# Fitting a nanobody to a bacterial DUF4087 protein

The surface this nanobody covers belongs to a bacterial DUF4087 domain-containing protein. It is built from strands, neighbouring loops and a stretch of helix, and it mixes aromatic rings and leucines with small polar residues and charged side chains.

Target sequence: MKTLLLSCLFCFAPIALKAQPLERRCGWLSNPTPANWFLADRSGDWTISVQGGFEAQGMDKINLQNERDYVRTNGSYGYACACLDVVTKRSGQSWRITKIHGFKQLLLKQCLEDPALRRAPVCAY

Starting nanobody: QVQLQESGGGLVQAGGSLRLSCAASGSISSLYAMTWYRQAPGKQREWVATMEGFGLKVYASSVEGRFTLSRDNAKNTVYLQMNSLKPEDTAVYYCNLNDGDDSYWGQGTQVTVSS

Residues are numbered sequentially along each chain, not by an antibody scheme. At the start, Leu31 in the nanobody's first binding loop, CDR1, lies against target Trp28, Val71, Tyr79 and Leu112. CDR2 covers target Trp28, Ser30, Phe38, Ala40 and Tyr79, while CDR3 meets target Arg72 and Thr73.

Every structure and every change in binding here is computed, not measured. A script chooses the mutations, always in the nanobody, and each variant is compared with the baseline, the best design so far.

Variant 1. How should the variant with p.Leu56Met, p.Lys57Ile and p.Gly100Val rank against the baseline? Result: Above it in predicted binding. In CDR2, Met56 keeps leucine's contact with target Phe38 but not Asp45, and Ile57 reaches target Val122, where lysine had no steady partner. In CDR3, Val100 trades glycine's backbone hydrogen bond with target Arg72 for contact with Arg68. Among other shifts, binder Leu31 and Thr35 gain hydrogen bonds to target Tyr79 and Thr73, respectively. Added nonpolar contact may help, though no mutation can take individual credit. All three carry forward.

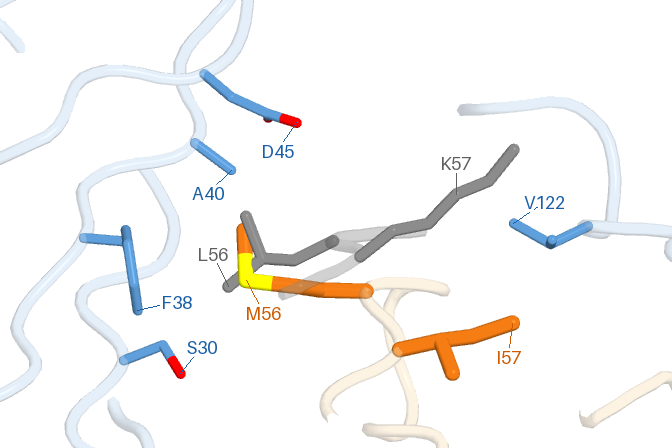
Mutations p.Leu56Met and p.Lys57Ile, with old side chains gray, new ones orange, and target residues including Phe38, Asp45 and Val122 blue. The close-ups each come from a single predicted structure, whose polar contacts are dashed; the description keeps to bonds found in a majority of the models.

Variant 2. Does the variant with p.Ser30Phe, p.Leu31Tyr and p.Phe54Gln hold the target more tightly? Result: Seemingly not; its predicted grip loosens sharply. In the baseline, binder Ser30 grazes target Leu112, Leu31 rests on the target's helical Leu108 and Leu112, and Phe54 lies against target Trp28, Ser30, Ala40 and Tyr79. The variant cannot be placed reliably, so crowding at the helix and loss of aromatic packing are only possible explanations.

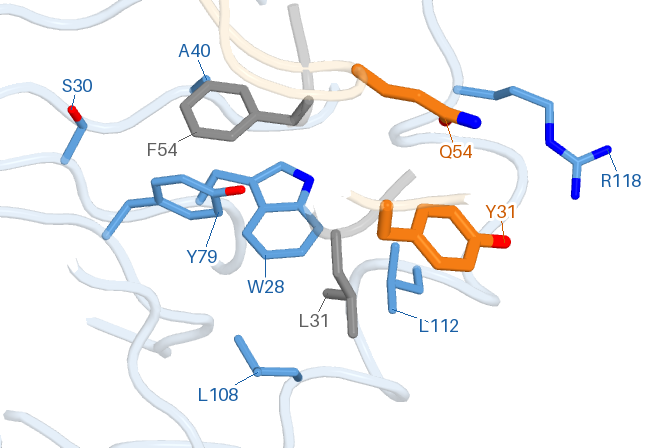
Mutations p.Phe54Gln and p.Leu31Tyr overlaid on the baseline pose, with target Trp28, Tyr79, Leu108 and Leu112.

Variant 3. Before p.Ser30Leu, p.Thr50Gln and p.Phe54Leu go on the order sheet, do they hurt binding? Result: Yes, predicted binding suffers badly. The mutations enlarge the binder residues beside target Leu112 and Thr73 and remove the ring next to target Trp28. No dependable pose emerges to show which matters most.

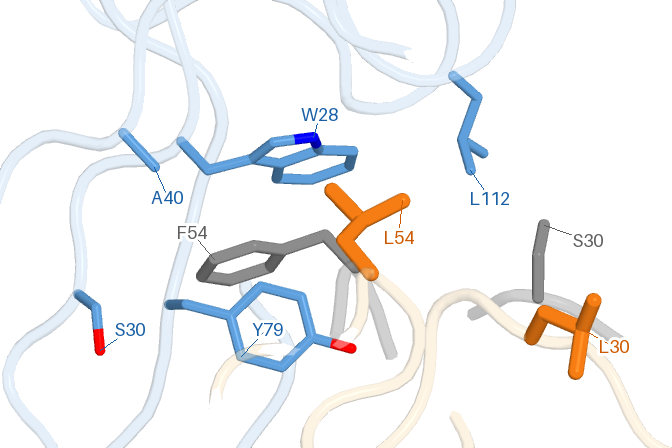
Mutations p.Phe54Leu and p.Ser30Leu on the baseline pose, with target Trp28, Tyr79 and Leu112.

Variant 4. Is p.Met56Ile predicted to strengthen or weaken binding? Result: To weaken it greatly. Binder Met56 leans on target Phe38, and the variant's contacts are uncertain. Both methionine and the original leucine reach that ring, so isoleucine's branch next to the backbone may be the difficulty.

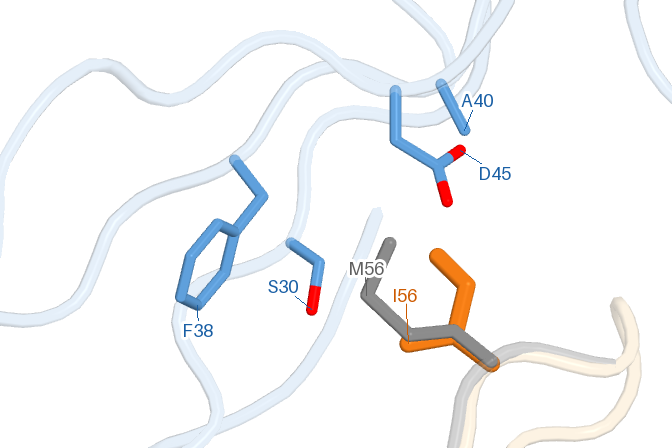
Mutation p.Met56Ile on the baseline pose, with target Phe38, Ala40 and Asp45.

Variant 5. How do p.Leu31Thr, p.Phe54Tyr and p.Val100Glu affect this binder? Result: It is predicted to underperform the baseline by far. Each replaces a nonpolar side chain with a more polar one, facing the target's helical leucines, its Trp28 patch and its Arg68, respectively. Glutamate could in principle pair with arginine, but there is no trustworthy pose to support that.

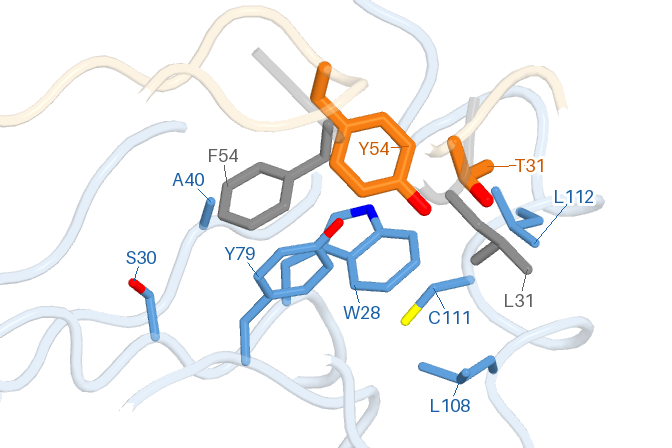
Mutations p.Phe54Tyr and p.Leu31Thr on the baseline pose, with target Trp28, Tyr79 and Leu112.

Variant 6. Does the variant with p.Leu31Val, p.Ala33Pro and p.Phe54Ala bind less well than the baseline? Result: Yes, far less well in the prediction. Shorter side chains could leave gaps at the target's helix and around its Trp28, while proline may distort CDR1 where alanine meets target Thr73. The new arrangement is too uncertain to check either idea.

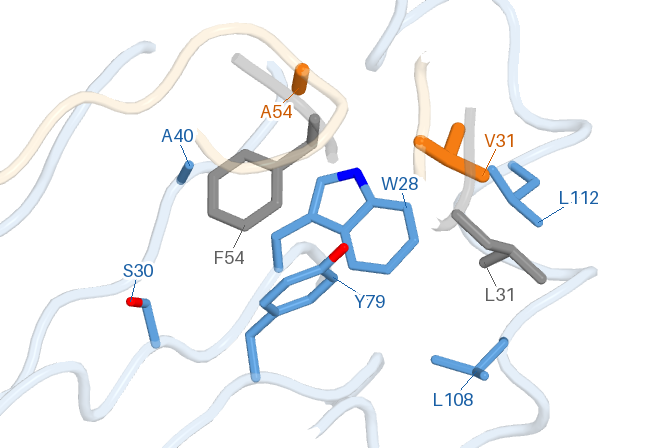
Mutations p.Phe54Ala and p.Leu31Val on the baseline pose, with target Trp28, Ala40 and Leu108.

Variant 7. Where does the variant with p.Tyr32Asn, p.Gly53Met and p.Asn98Ser rank? Result: Far below the baseline in predicted binding. In the baseline, binder Tyr32 brushes target Tyr79, Gly53 hydrogen-bonds to that tyrosine through its backbone, and Asn98 bonds to the backbone of target Arg72. Methionine may not fit and serine may not reach, but the variant has no reliable placement.

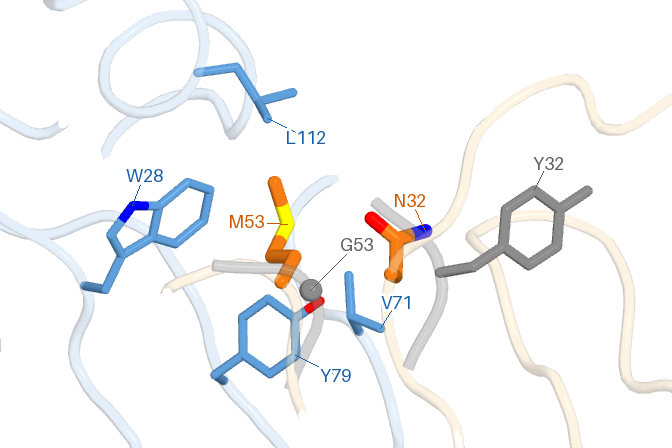
Mutations p.Gly53Met and p.Tyr32Asn on the baseline pose, with target Trp28, Val71 and Tyr79.

Variant 8. Does p.Val58Ile tighten the hold on the target? Result: Seemingly not; the modelled grip is much looser. Isoleucine touches target Pro32 just as valine does. Elsewhere, binder Val100 loses target Arg68, binder Leu31 gains target Trp28, and framework Arg71 forms a backbone hydrogen bond with target Ala124. These mixed changes do not readily explain so large a drop.

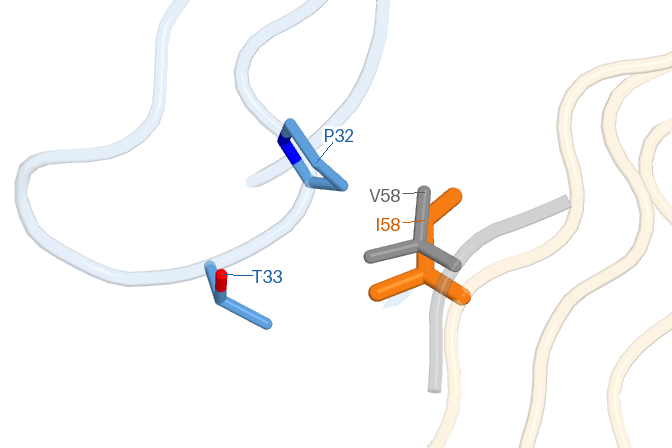
Mutation p.Val58Ile with target Pro32 and Thr33.

Variant 9. Would ordering p.Leu31Tyr, p.Thr35Val and p.Val100Glu mean giving up binding? Result: Yes, predicted binding suffers heavily. Valine lacks the hydroxyl that lets binder Thr35 bond to the backbone of target Thr73. The other mutations put a bulky ring by the target's helix and a charge by its Arg68. Without a credible pose, the cause stays open.

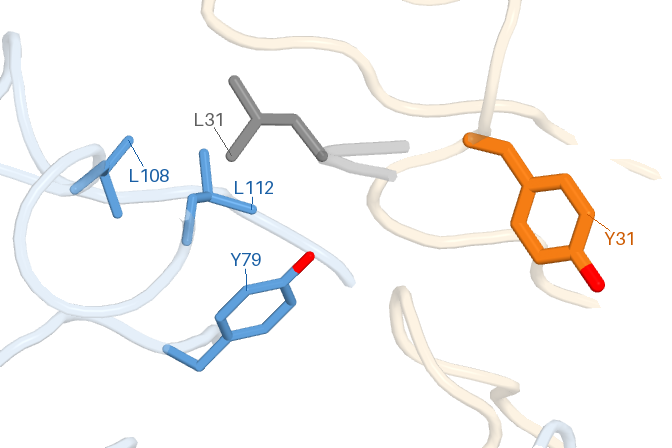
Mutation p.Leu31Tyr on the baseline pose, with target Tyr79, Leu108 and Leu112.

Variant 10. Is p.Glu52Met expected to strengthen or weaken binding? Result: It is predicted to strengthen it. Glutamate at this CDR2 position hydrogen-bonds to target Ser30 and touches Tyr79. Methionine gives up the bond, keeps Tyr79 and adds target Pro32 and Thr73. A flexible, uncharged chain probably suits these carbon-rich surfaces and avoids the cost of pulling a charge out of water. The mutation joins the baseline.

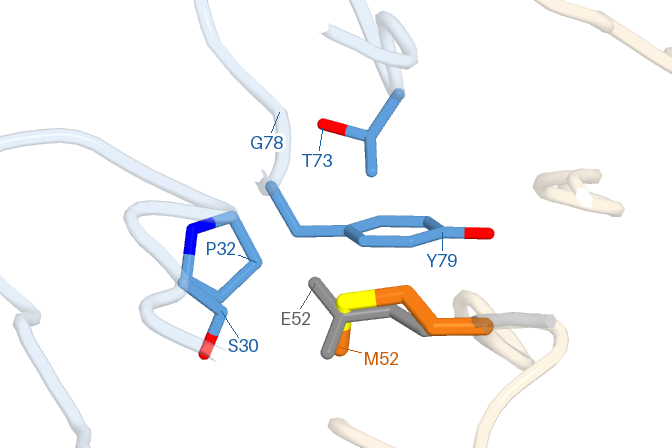
Mutation p.Glu52Met with target Ser30, Pro32, Thr73 and Tyr79.

Variant 11. What do p.Ser30Gly, p.Leu31Thr and p.Phe54Tyr do to this binder? Result: It is expected to fall far short of the baseline. The pose shifts, and Gly30 has no steady partner. Where Leu31 touches target Trp28, Leu108 and Leu112, threonine keeps only Leu112. Tyr54 retains target Trp28 and Tyr79 and hydrogen-bonds to target Ser30, but loses Ala40. The new bond apparently cannot repay the lost packing.

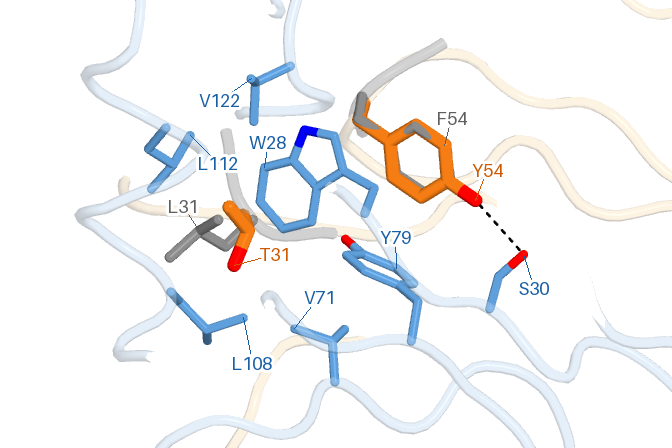
Mutations p.Phe54Tyr and p.Leu31Thr with target Trp28, Ser30, Tyr79 and Leu112.

Variant 12. Does the variant with p.Leu31Trp, p.Val58Ile and p.Asn98Thr bind less well? Result: Yes, computed binding is much weaker. Tryptophan may crowd the target's helix, and threonine may miss asparagine's bond to target Arg72, though the pose is unresolved. The isoleucine beside target Pro32 also fares poorly alone in variant 8.

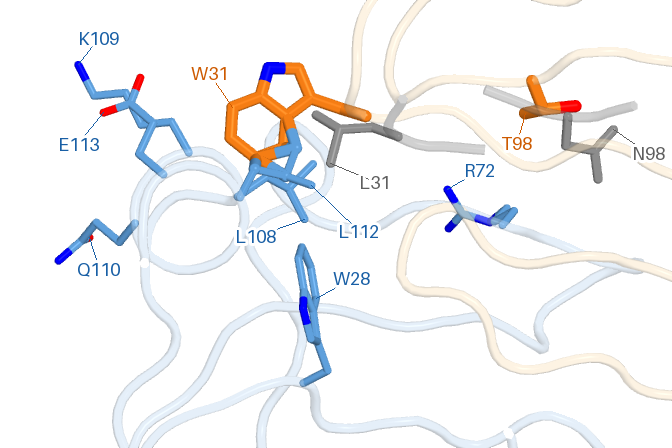
Mutations p.Leu31Trp and p.Asn98Thr with target Trp28, Arg72, Leu108 and Leu112.

Variant 13. Before ordering p.Tyr32Leu, p.Ala33Asp and p.Phe54Trp, should we expect harm? Result: Yes, predicted binding drops steeply. Binder Tyr32 makes a backbone hydrogen bond to target Tyr79, and Ala33 sits against target Thr73. Aspartate could bury a charge there, and tryptophan could overfill the space by target Trp28, but no convincing pose is available.

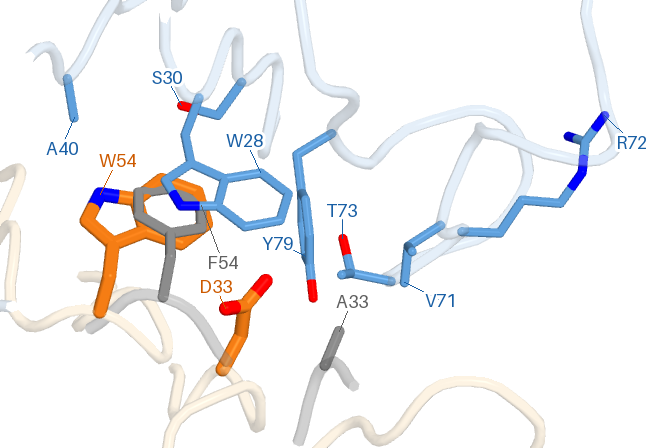
Mutations p.Phe54Trp and p.Ala33Asp with target Trp28, Thr73 and Tyr79.

Variant 14. Does p.Gly53Pro strengthen or weaken binding? Result: It is predicted to weaken it severely. Proline presses on target Tyr79, which glycine only skims, and the pose moves. Binder Met56 and Asn98 gain contacts, but Tyr32 loses its backbone bond to target Tyr79. CDR2 may need glycine's small size or backbone freedom here.

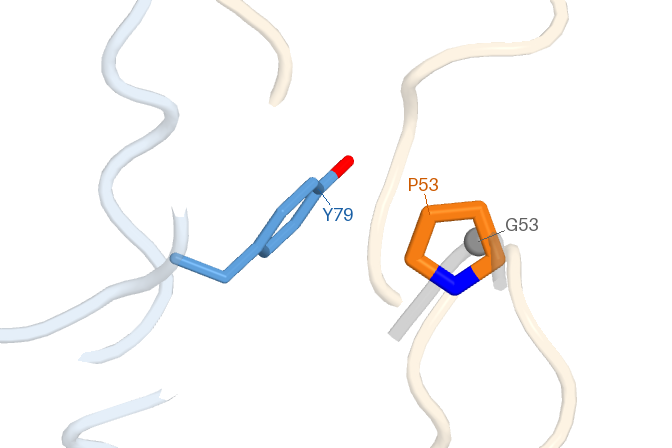
Mutation p.Gly53Pro with target Tyr79.

Variant 15. How does the p.Val100Thr variant compare with the baseline? Result: It is predicted to underperform by a wide margin. The two side chains have similar shapes and both lie against target Arg68, so the contacts do not explain the loss. A hydroxyl may simply suit this spot less than a methyl group does.

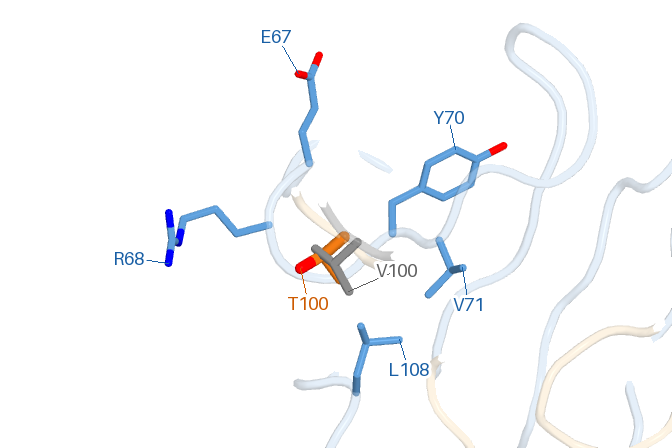
Mutation p.Val100Thr with target Glu67, Arg68 and Tyr70.

Variant 16. Does the p.Tyr32Val variant bind less well than the baseline? Result: Yes, less well, according to the prediction. The backbone hydrogen bond to target Tyr79 survives, leaving no lost contact to blame. The tyrosine ring may help support the shape of CDR1.

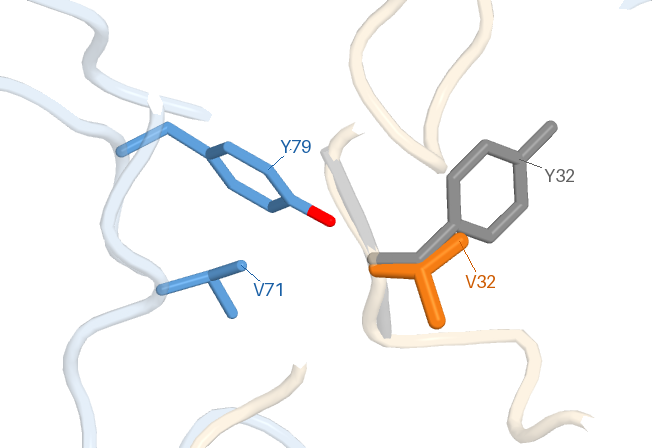
Mutation p.Tyr32Val with target Val71 and Tyr79.

Variant 17. How should p.Thr50Ala rank against the baseline? Result: Far below it in modelled binding. Threonine in CDR2 rests against target Thr73, whereas alanine makes no lasting contact. Trimming even this small side chain probably leaves a gap.

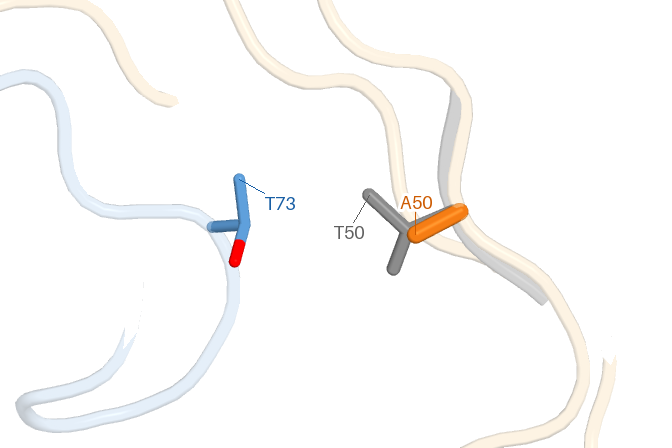
Mutation p.Thr50Ala with target Thr73.

Variant 18. Does the p.Phe54Leu variant hold on more tightly? Result: Seemingly not; its predicted grip weakens greatly. Phenylalanine spans target Trp28, Ser30, Ala40 and Tyr79, and with leucine the nanobody cannot be positioned with confidence. Because this mutation stands alone, it suggests that the patch favors a broad, flat ring and that hydrophobicity is not enough.

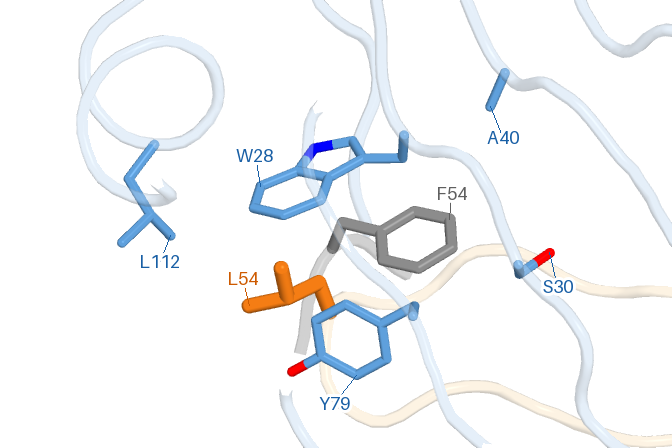
Mutation p.Phe54Leu with target Trp28, Ser30, Ala40 and Tyr79.

Variant 19. If p.Tyr32Trp, p.Phe54Tyr and p.Asp99Lys go on the order sheet, does binding suffer? Result: Yes, the predicted loss is large. They enlarge the ring near target Tyr79, add a hydroxyl at the target's Trp28 patch and reverse a CDR3 charge that grazes target Val71. The pose is uncertain, and their effects cannot be separated.

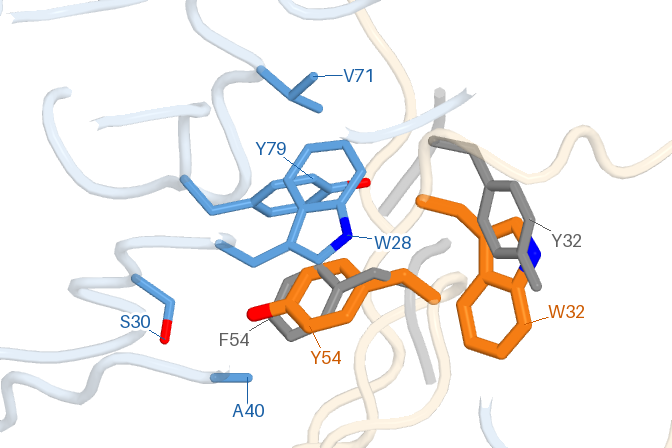
Mutations p.Phe54Tyr and p.Tyr32Trp with target Trp28, Val71 and Tyr79.

The best design overall is variant 10, which carries p.Glu52Met, p.Leu56Met, p.Lys57Ile and p.Gly100Val. Its predicted binding is far better than the starting nanobody's, and its interface is modelled with moderate confidence.

Final nanobody: QVQLQESGGGLVQAGGSLRLSCAASGSISSLYAMTWYRQAPGKQREWVATMMGFGMIVYASSVEGRFTLSRDNAKNTVYLQMNSLKPEDTAVYYCNLNDVDDSYWGQGTQVTVSS

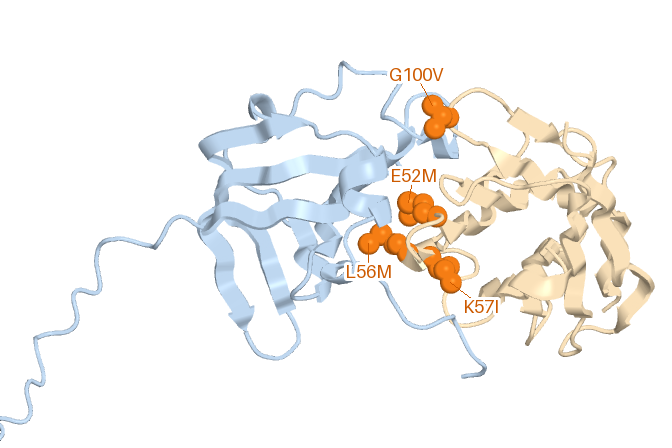
The final complex, with the target pale blue, the binder pale orange and the side chains that differ from the start as orange spheres.

For this target, the predictions favor closely fitted nonpolar side chains. In the binder, that means Phe54 against target Trp28 and Tyr79, Leu31 between Trp28 and the helical leucines, and Met52 across target Pro32, Thr73 and Tyr79. Around them, they favor flexible Met56 on target Phe38, compact Val58 and Val100 on target Pro32 and Arg68, and Thr50 on target Thr73. Binder Tyr32 and Asn98 supply hydrogen bonds to target Tyr79 and Arg72. The case for Leu31 and Asn98 is less direct, since neither is mutated alone.

The predictions argue against replacing the binder's Phe54, putting isoleucine at 56 or 58, placing proline at 53, trimming Thr50 or Tyr32, or making position 100 polar. Even conservative swaps can be costly in these models, so shape deserves as much attention as hydrophobicity.